# Reading nanobody swaps against V.NaeI

The surface this nanobody covers centres on a helix rich in lysine and arginine, flanked by strands and loops that carry aromatic and charged side chains. It belongs to V.NaeI, a type II nicking enzyme from Lentzea aerocolonigenes. All structures and binding outcomes here are computed rather than measured.

Target sequence: MSDKSSRAAARARAHASGTYPAPLNAGRSRNMQANRRSGTKPEAALRSALFKLGYRYRKDFLLRLGDGVKVKPDIVFTARKVAVFIDGCFWHVCPDHGRQPTTNEWYWSPKLRRNVERDRTVNQSLTNAGWRVLRVWEHEELQDAVAAVVDTLHHLEHGFDTSAED

Starting nanobody: DVQLVESGGGLVQAGGSLRLSCAASGFTFSENQMYWGRQAPGKGREWVSDISTSGGQTYYASSVKGRFTISRDNAKNTLYLQMNNLKPEDTALYYCVKDTYHSSSAKIDVWGQGTQVTVSS

Folding the sequences together gives this model.
Amino acid sequence: MSDKSSRAAARARAHASGTYPAPLNAGRSRNMQANRRSGTKPEAALRSALFKLGYRYRKDFLLRLGDGVKVKPDIVFTARKVAVFIDGCFWHVCPDHGRQPTTNEWYWSPKLRRNVERDRTVNQSLTNAGWRVLRVWEHEELQDAVAAVVDTLHHLEHGFDTSAED
Amino acid sequence: DVQLVESGGGLVQAGGSLRLSCAASGFTFSENQMYWGRQAPGKGREWVSDISTSGGQTYYASSVKGRFTISRDNAKNTLYLQMNNLKPEDTALYYCVKDTYHSSSAKIDVWGQGTQVTVSS
Repeated sequence: MSDKSSRAAARARAHASGTYPAPLNAGRSRNMQANRRSGTKPEAALRSALFKLGYRYRKDFLLRLGDGVKVKPDIVFTARKVAVFIDGCFWHVCPDHGRQPTTNEWYWSPKLRRNVERDRTVNQSLTNAGWRVLRVWEHEELQDAVAAVVDTLHHLEHGFDTSAED
Repeated sequence: DVQLVESGGGLVQAGGSLRLSCAASGFTFSENQMYWGRQAPGKGREWVSDISTSGGQTYYASSVKGRFTISRDNAKNTLYLQMNNLKPEDTALYYCVKDTYHSSSAKIDVWGQGTQVTVSS
């Protein structure tokens, strides 16, 4: 009970950072684990779903930002300048599954902190270079991740239609 | 083909100072977070201090905070550790380490060969 409220608040704080979407189906969260049992990696599932919907993108495309930052997002929409990352829960300390390690803490505790801070730097560098950054946790249900990407693309088309069709 | 070469270690009396350097090559230094680790005789490795890519964010183990200062010169591809008010418990092999940033891999950070610091009482 209180754990779910705590996680909802943590997700709201992540969303407030401007990078992680708010849950679209807040009442569905109890069954999200069952959808991941397919054995398909989250990034491959998201890529396939977007492709089937008619979206075209680059995967693992290296972006060289003007401030010397290099990054390889999981999905890149080059024309619309949207970069999508699928964040591993352990490596990026997600609100639901992030754990401080109990083994080899001398190595992992500072390592996980550095990863979180590097994520912030990467997000800022992309934003400064005119990119929209979307980060989606690997535990998210596929339908919610697809909706977040589509909403991000739809929002940009309404606000800045730089890819107008002839 | 990452290379990390530490220098500046030596024997020093308690209360003294040393400045460690690490010359880095084989990767784009300015794009990588860096840190210092150490290993005292007969003990496990420990994290000492790390620094962000720009040098704007620094962190220290509680045992060295206020005495050690990490810095970097991205133009010279060099990492530094200024060690002041050295204590016998600071005696260790000090390692320069390149952080490896990735979304999902368990890739291990790259460690140099180390430079010995010995603090006599």

Numbering is sequential along each chain, not by an antibody scheme. Each mutant is compared with the parent sequence, the best design up to that point.

## Y to N at position 101, S to F at 105, D to E at 109

What happens when three CDR3 side chains change together? Predicted binding is greatly reduced. In the parent sequence, binder Y101 lies against target R118 and V122 and hydrogen-bonds to D119. Binder D109 forms salt bridges with target K111 and R114, while binder S105 has no consistent partner. The mutant cannot be placed reliably, and no single swap can be blamed.

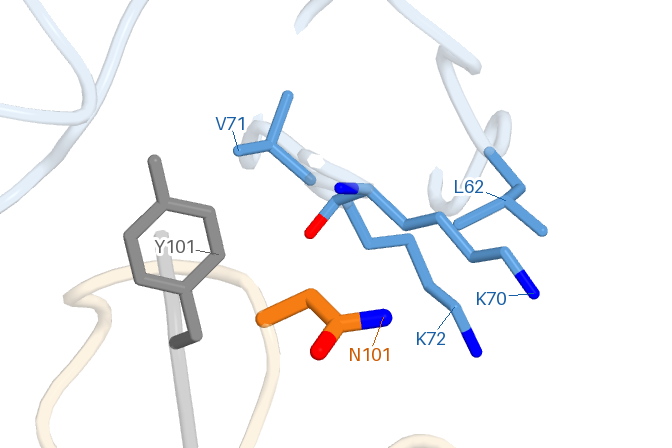
Y to N at position 101 near target L62, K70, V71 and K72, with the old binder overlaid on the new pose (old side chain gray, new orange, target blue). Here and below, any dashes link polar atoms that lie close in one sampled model; only those that persist from model to model count as bonds in the text.

## T to E at position 53, D to E at 99

Do two glutamates suit this basic surface? They are expected to reduce affinity sharply, leaving no dependable pose. Binder T53 in CDR2 only grazes target R118, whereas binder D99 in CDR3 pairs with target K111 and R114. A longer acid may misalign those salt bridges, but the swap at 53 could also be responsible.

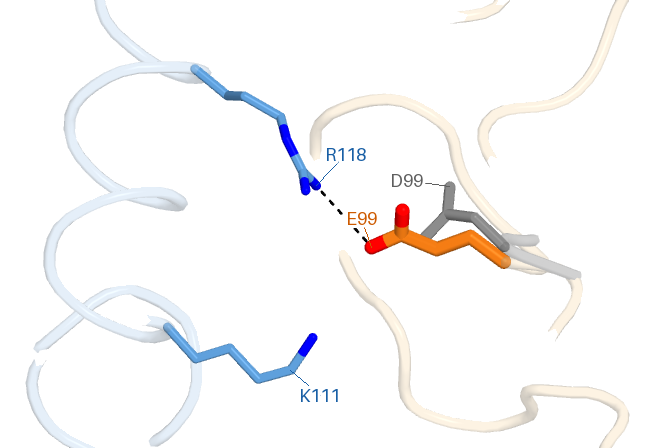
D to E at position 99 beside target K111 and R118, with the old binder overlaid on the new pose.

## D to Y at position 99, S to E at 103, A to K at 106

How does redistributing charge along CDR3 fare? Predicted binding falls steeply, and the placement becomes uncertain. Binder S103 originally brushes target W91, and binder A106 rests against it. Tyrosine cannot replace the salt bridges of binder D99, a plausible cause that this triple swap does not isolate.

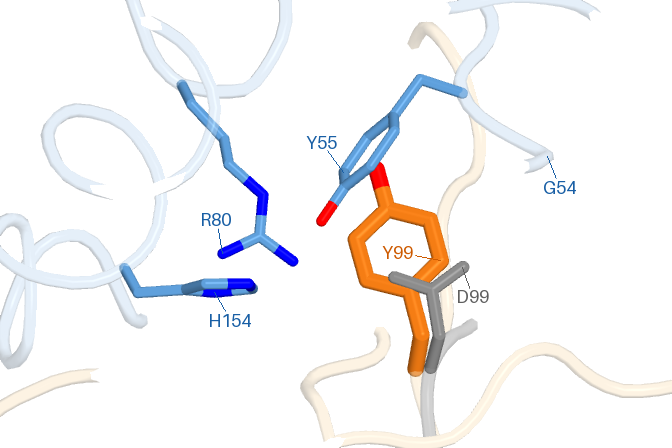
D to Y at position 99 near target G54, Y55, R80 and H154, with the old binder overlaid on the new pose.

## Q to Y at position 33, S to D at 103, K to E at 107

What about a ring in CDR1 and two acids in CDR3? Predicted binding is improved, and this mutant becomes the parent sequence. Binder Q33 touches target R114 and hydrogen-bonds to its backbone. The tyrosine instead lies against both target R114 and R118 and hydrogen-bonds to E117, chemistry that seems well suited to arginines beside an acid.

Neither new acid has a steady partner here, although extra negative charge may complement the basic surface. The credit belongs to the three swaps together.

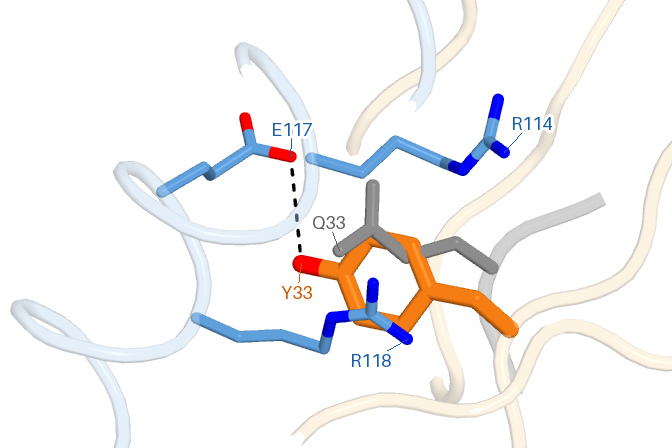
Q to Y at position 33 with target R114, E117 and R118.

## Y to S at position 101

Can a small hydroxyl side chain stand in for a large one? Predicted binding is about unchanged, and the parent sequence keeps tyrosine. Binder Y101 contacts target N115, R118 and V122 and hydrogen-bonds to D119 and R135. Serine bonds to target N115 and R118 in a shifted pose, where new framework contacts with target A8 and H15 may compensate for the missing ring.

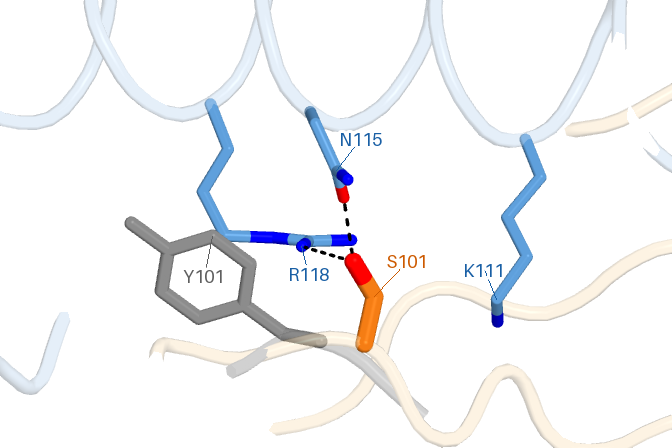
Y to S at position 101 with target K111, N115 and R118, the old binder overlaid on the new pose.

## E to D at position 31, Y to Q at 33, D to S at 103

What follows from shortening a CDR1 acid and undoing two earlier swaps? Expected affinity is much reduced, with no trustworthy pose. In the parent sequence, binder E31 forms a salt bridge with target R64, binder Y33 engages the target helix, and binder D103 has no stable contact. Shorter reach at 31 and loss of the ring may both contribute.

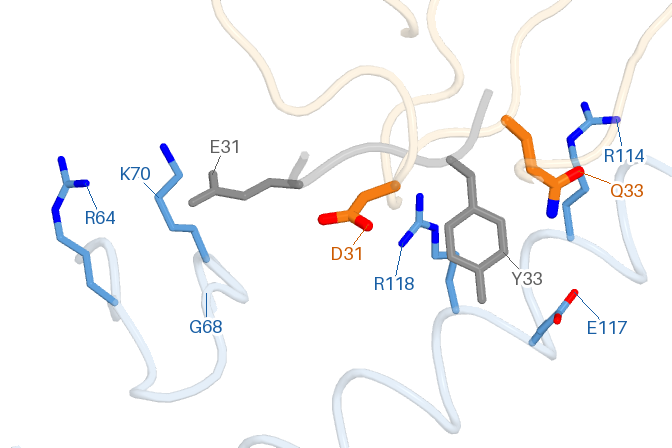
Y to Q at position 33 and E to D at 31, with target R64, K70, R114, E117 and R118.

## A to R at position 106

Does a long, positive side chain suit this CDR3 site? It is expected to enhance affinity greatly, and the swap is carried forward. Alanine has no regular partner in the parent sequence, while arginine forms a salt bridge with target E43. Binder T100 also gains hydrogen bonds to target K111 and R118, so the benefit may lie in how the whole loop settles.

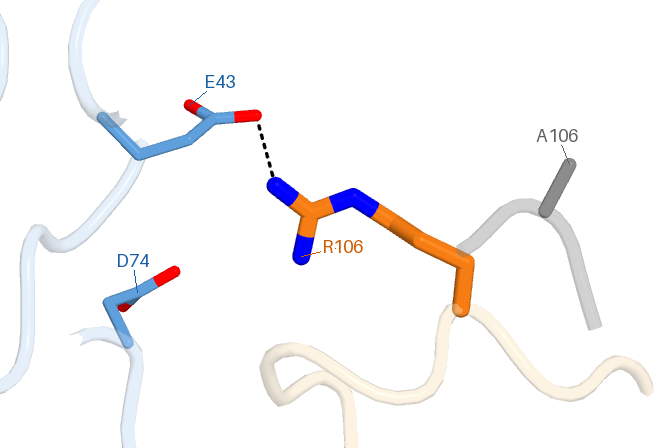
A to R at position 106 with target E43 and D74, the old binder overlaid on the new pose.

## Y to K at position 59

How does lysine fare in CDR2, beside both an acid and a base? Predicted binding is reduced, so tyrosine stays. Binder Y59 rests on target R113 and hydrogen-bonds to E117. Lysine makes a salt bridge with that glutamate but brings its positive charge close to the arginine, and the repulsion probably outweighs the gain.

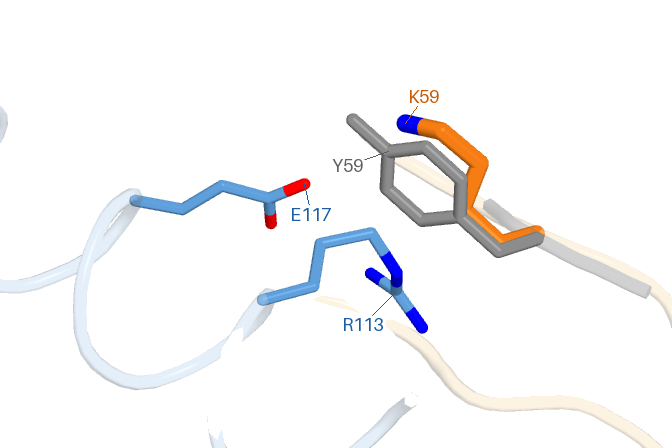
Y to K at position 59 with target R113 and E117.

## H to I at position 102

Can a hydrophobic side chain replace this CDR3 histidine? The swap is expected to reduce affinity and is not kept. Binder H102 both touches and hydrogen-bonds to target W91, while its backbone bonds to target H92 and N115. Isoleucine contacts target W91 and H92 but loses those bonds, suggesting that packing alone is a poorer fit.

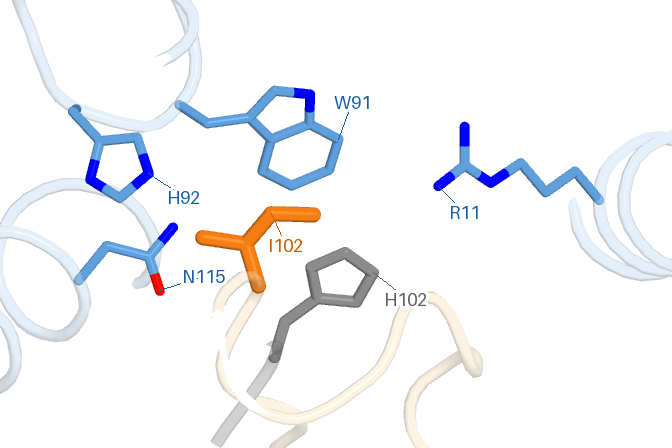
H to I at position 102 with target R11, W91, H92 and N115.

## N to W at position 32

What does the largest aromatic side chain do at this CDR1 site? It reduces predicted binding severely, and the parent sequence stands. Binder N32 only skims target K70, and tryptophan finds no lasting contact. Neighbouring binder E31 trades its salt bridge with target R64 for one with K70, so the bulk may be displacing the loop.

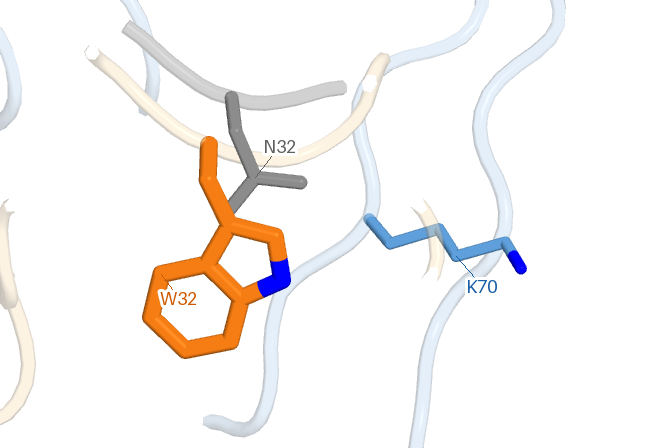
N to W at position 32 with target K70.

## N to Y at position 32

And tyrosine in the same place? Predicted binding is slightly improved, and the swap joins the parent sequence. Where asparagine hardly reaches target K70, tyrosine lies against it and forms a hydrogen bond. A smaller ring tipped with a hydroxyl appears to fit where tryptophan does not.

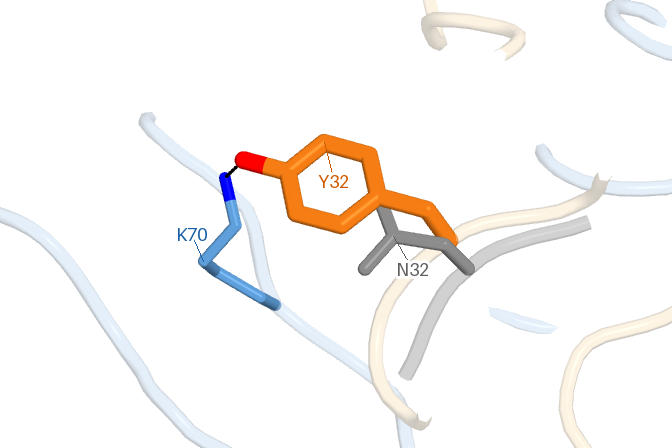
N to Y at position 32 with target K70.

## Y to H at position 101

Is one polar ring interchangeable with another? Histidine is expected to reduce affinity greatly, so tyrosine remains. Binder Y101 now nestles among target V71, H92, N115, R118 and V122, bonding to D119 and R135. Histidine holds only target R118, the pose shifts, and binder Y32 loses its bond to target K70. Lost tyrosine contacts cannot be the whole explanation, since serine is tolerated in an earlier parent sequence.

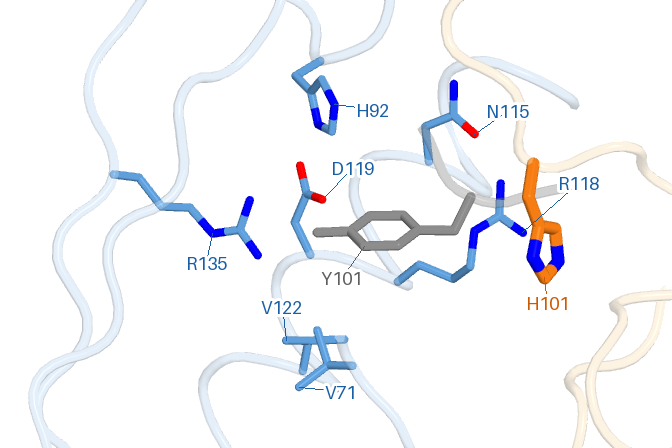
Y to H at position 101 with target V71, H92, N115, R118, D119, V122 and R135.

## R to N at position 106

What if this arginine becomes shorter and neutral? Predicted binding is essentially unchanged, and arginine is retained. Asparagine loses the salt bridge to target E43 and finds no steady replacement, so that bridge appears dispensable. New contacts elsewhere, including binder W47 against target W106, may offset the loss.

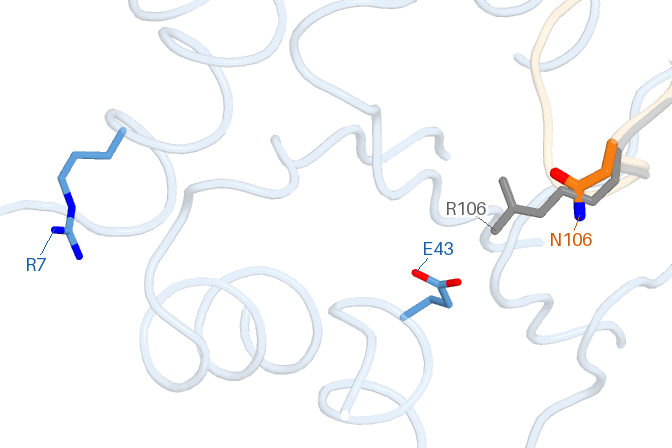
R to N at position 106 with target R7 and E43.

## Y to N at position 59

How does a small amide compare with this CDR2 ring? Expected affinity stays about level, and the parent sequence is kept. Asparagine still touches target R113 but gives up the hydrogen bond to E117. Read alongside the lysine mutant, this suggests that avoiding positive charge matters more here than keeping the ring.

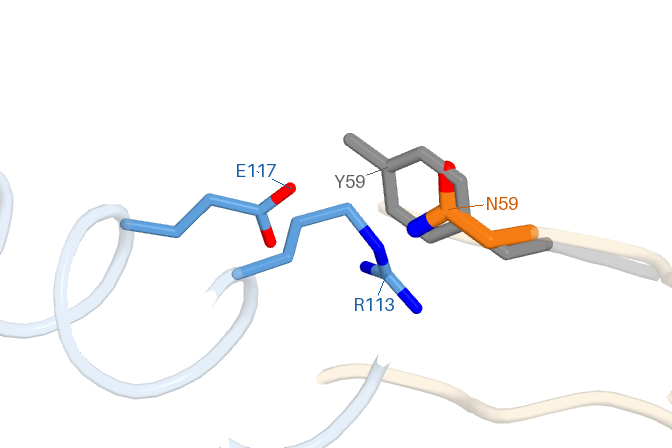
Y to N at position 59 with target R113 and E117.

## The resulting design and what the target favors

The best design overall carries Y32, Y33, D103, R106 and E107, and its predicted binding is greatly improved over the start.

Final nanobody: DVQLVESGGGLVQAGGSLRLSCAASGFTFSEYYMYWGRQAPGKGREWVSDISTSGGQTYYASSVKGRFTISRDNAKNTLYLQMNNLKPEDTALYYCVKDTYHDSSREIDVWGQGTQVTVSS

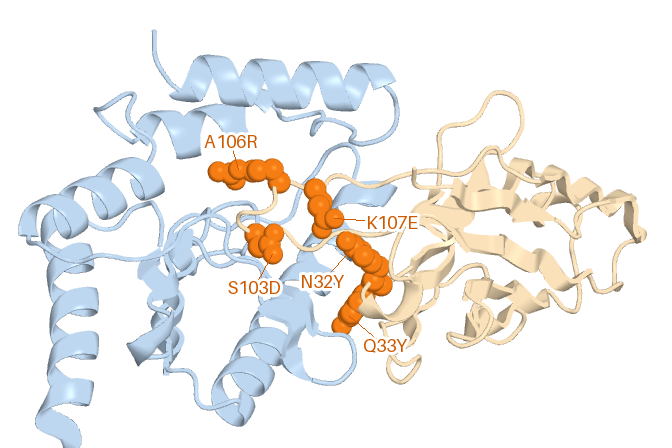
The whole final complex, with the target pale blue, the binder pale orange and side chains that differ from the start as orange spheres.

The predictions favor acids facing the target's basic residues. Binder D50, D99 and D109 form salt bridges along the helix bearing target K111, R113, R114 and R118, while binder E31 and E107 pair with target R64 and K70, respectively. Rings that both pack and hydrogen-bond surround them: tyrosines at binder positions 32, 33 and 101, and histidine at 102. Binder framework residues R45, W47 and W111 cover target W106 and P110.

There is some modelled freedom in the binder. Position 106 favors arginine over alanine but also accepts asparagine, 59 tolerates asparagine, and 101 can take serine with a shifted pose. The predictions argue against tryptophan at 32, lysine at 59, histidine at 101 and isoleucine at 102. They also suggest leaving the acids at 31, 99 and 109 alone, although that evidence comes only from combined swaps.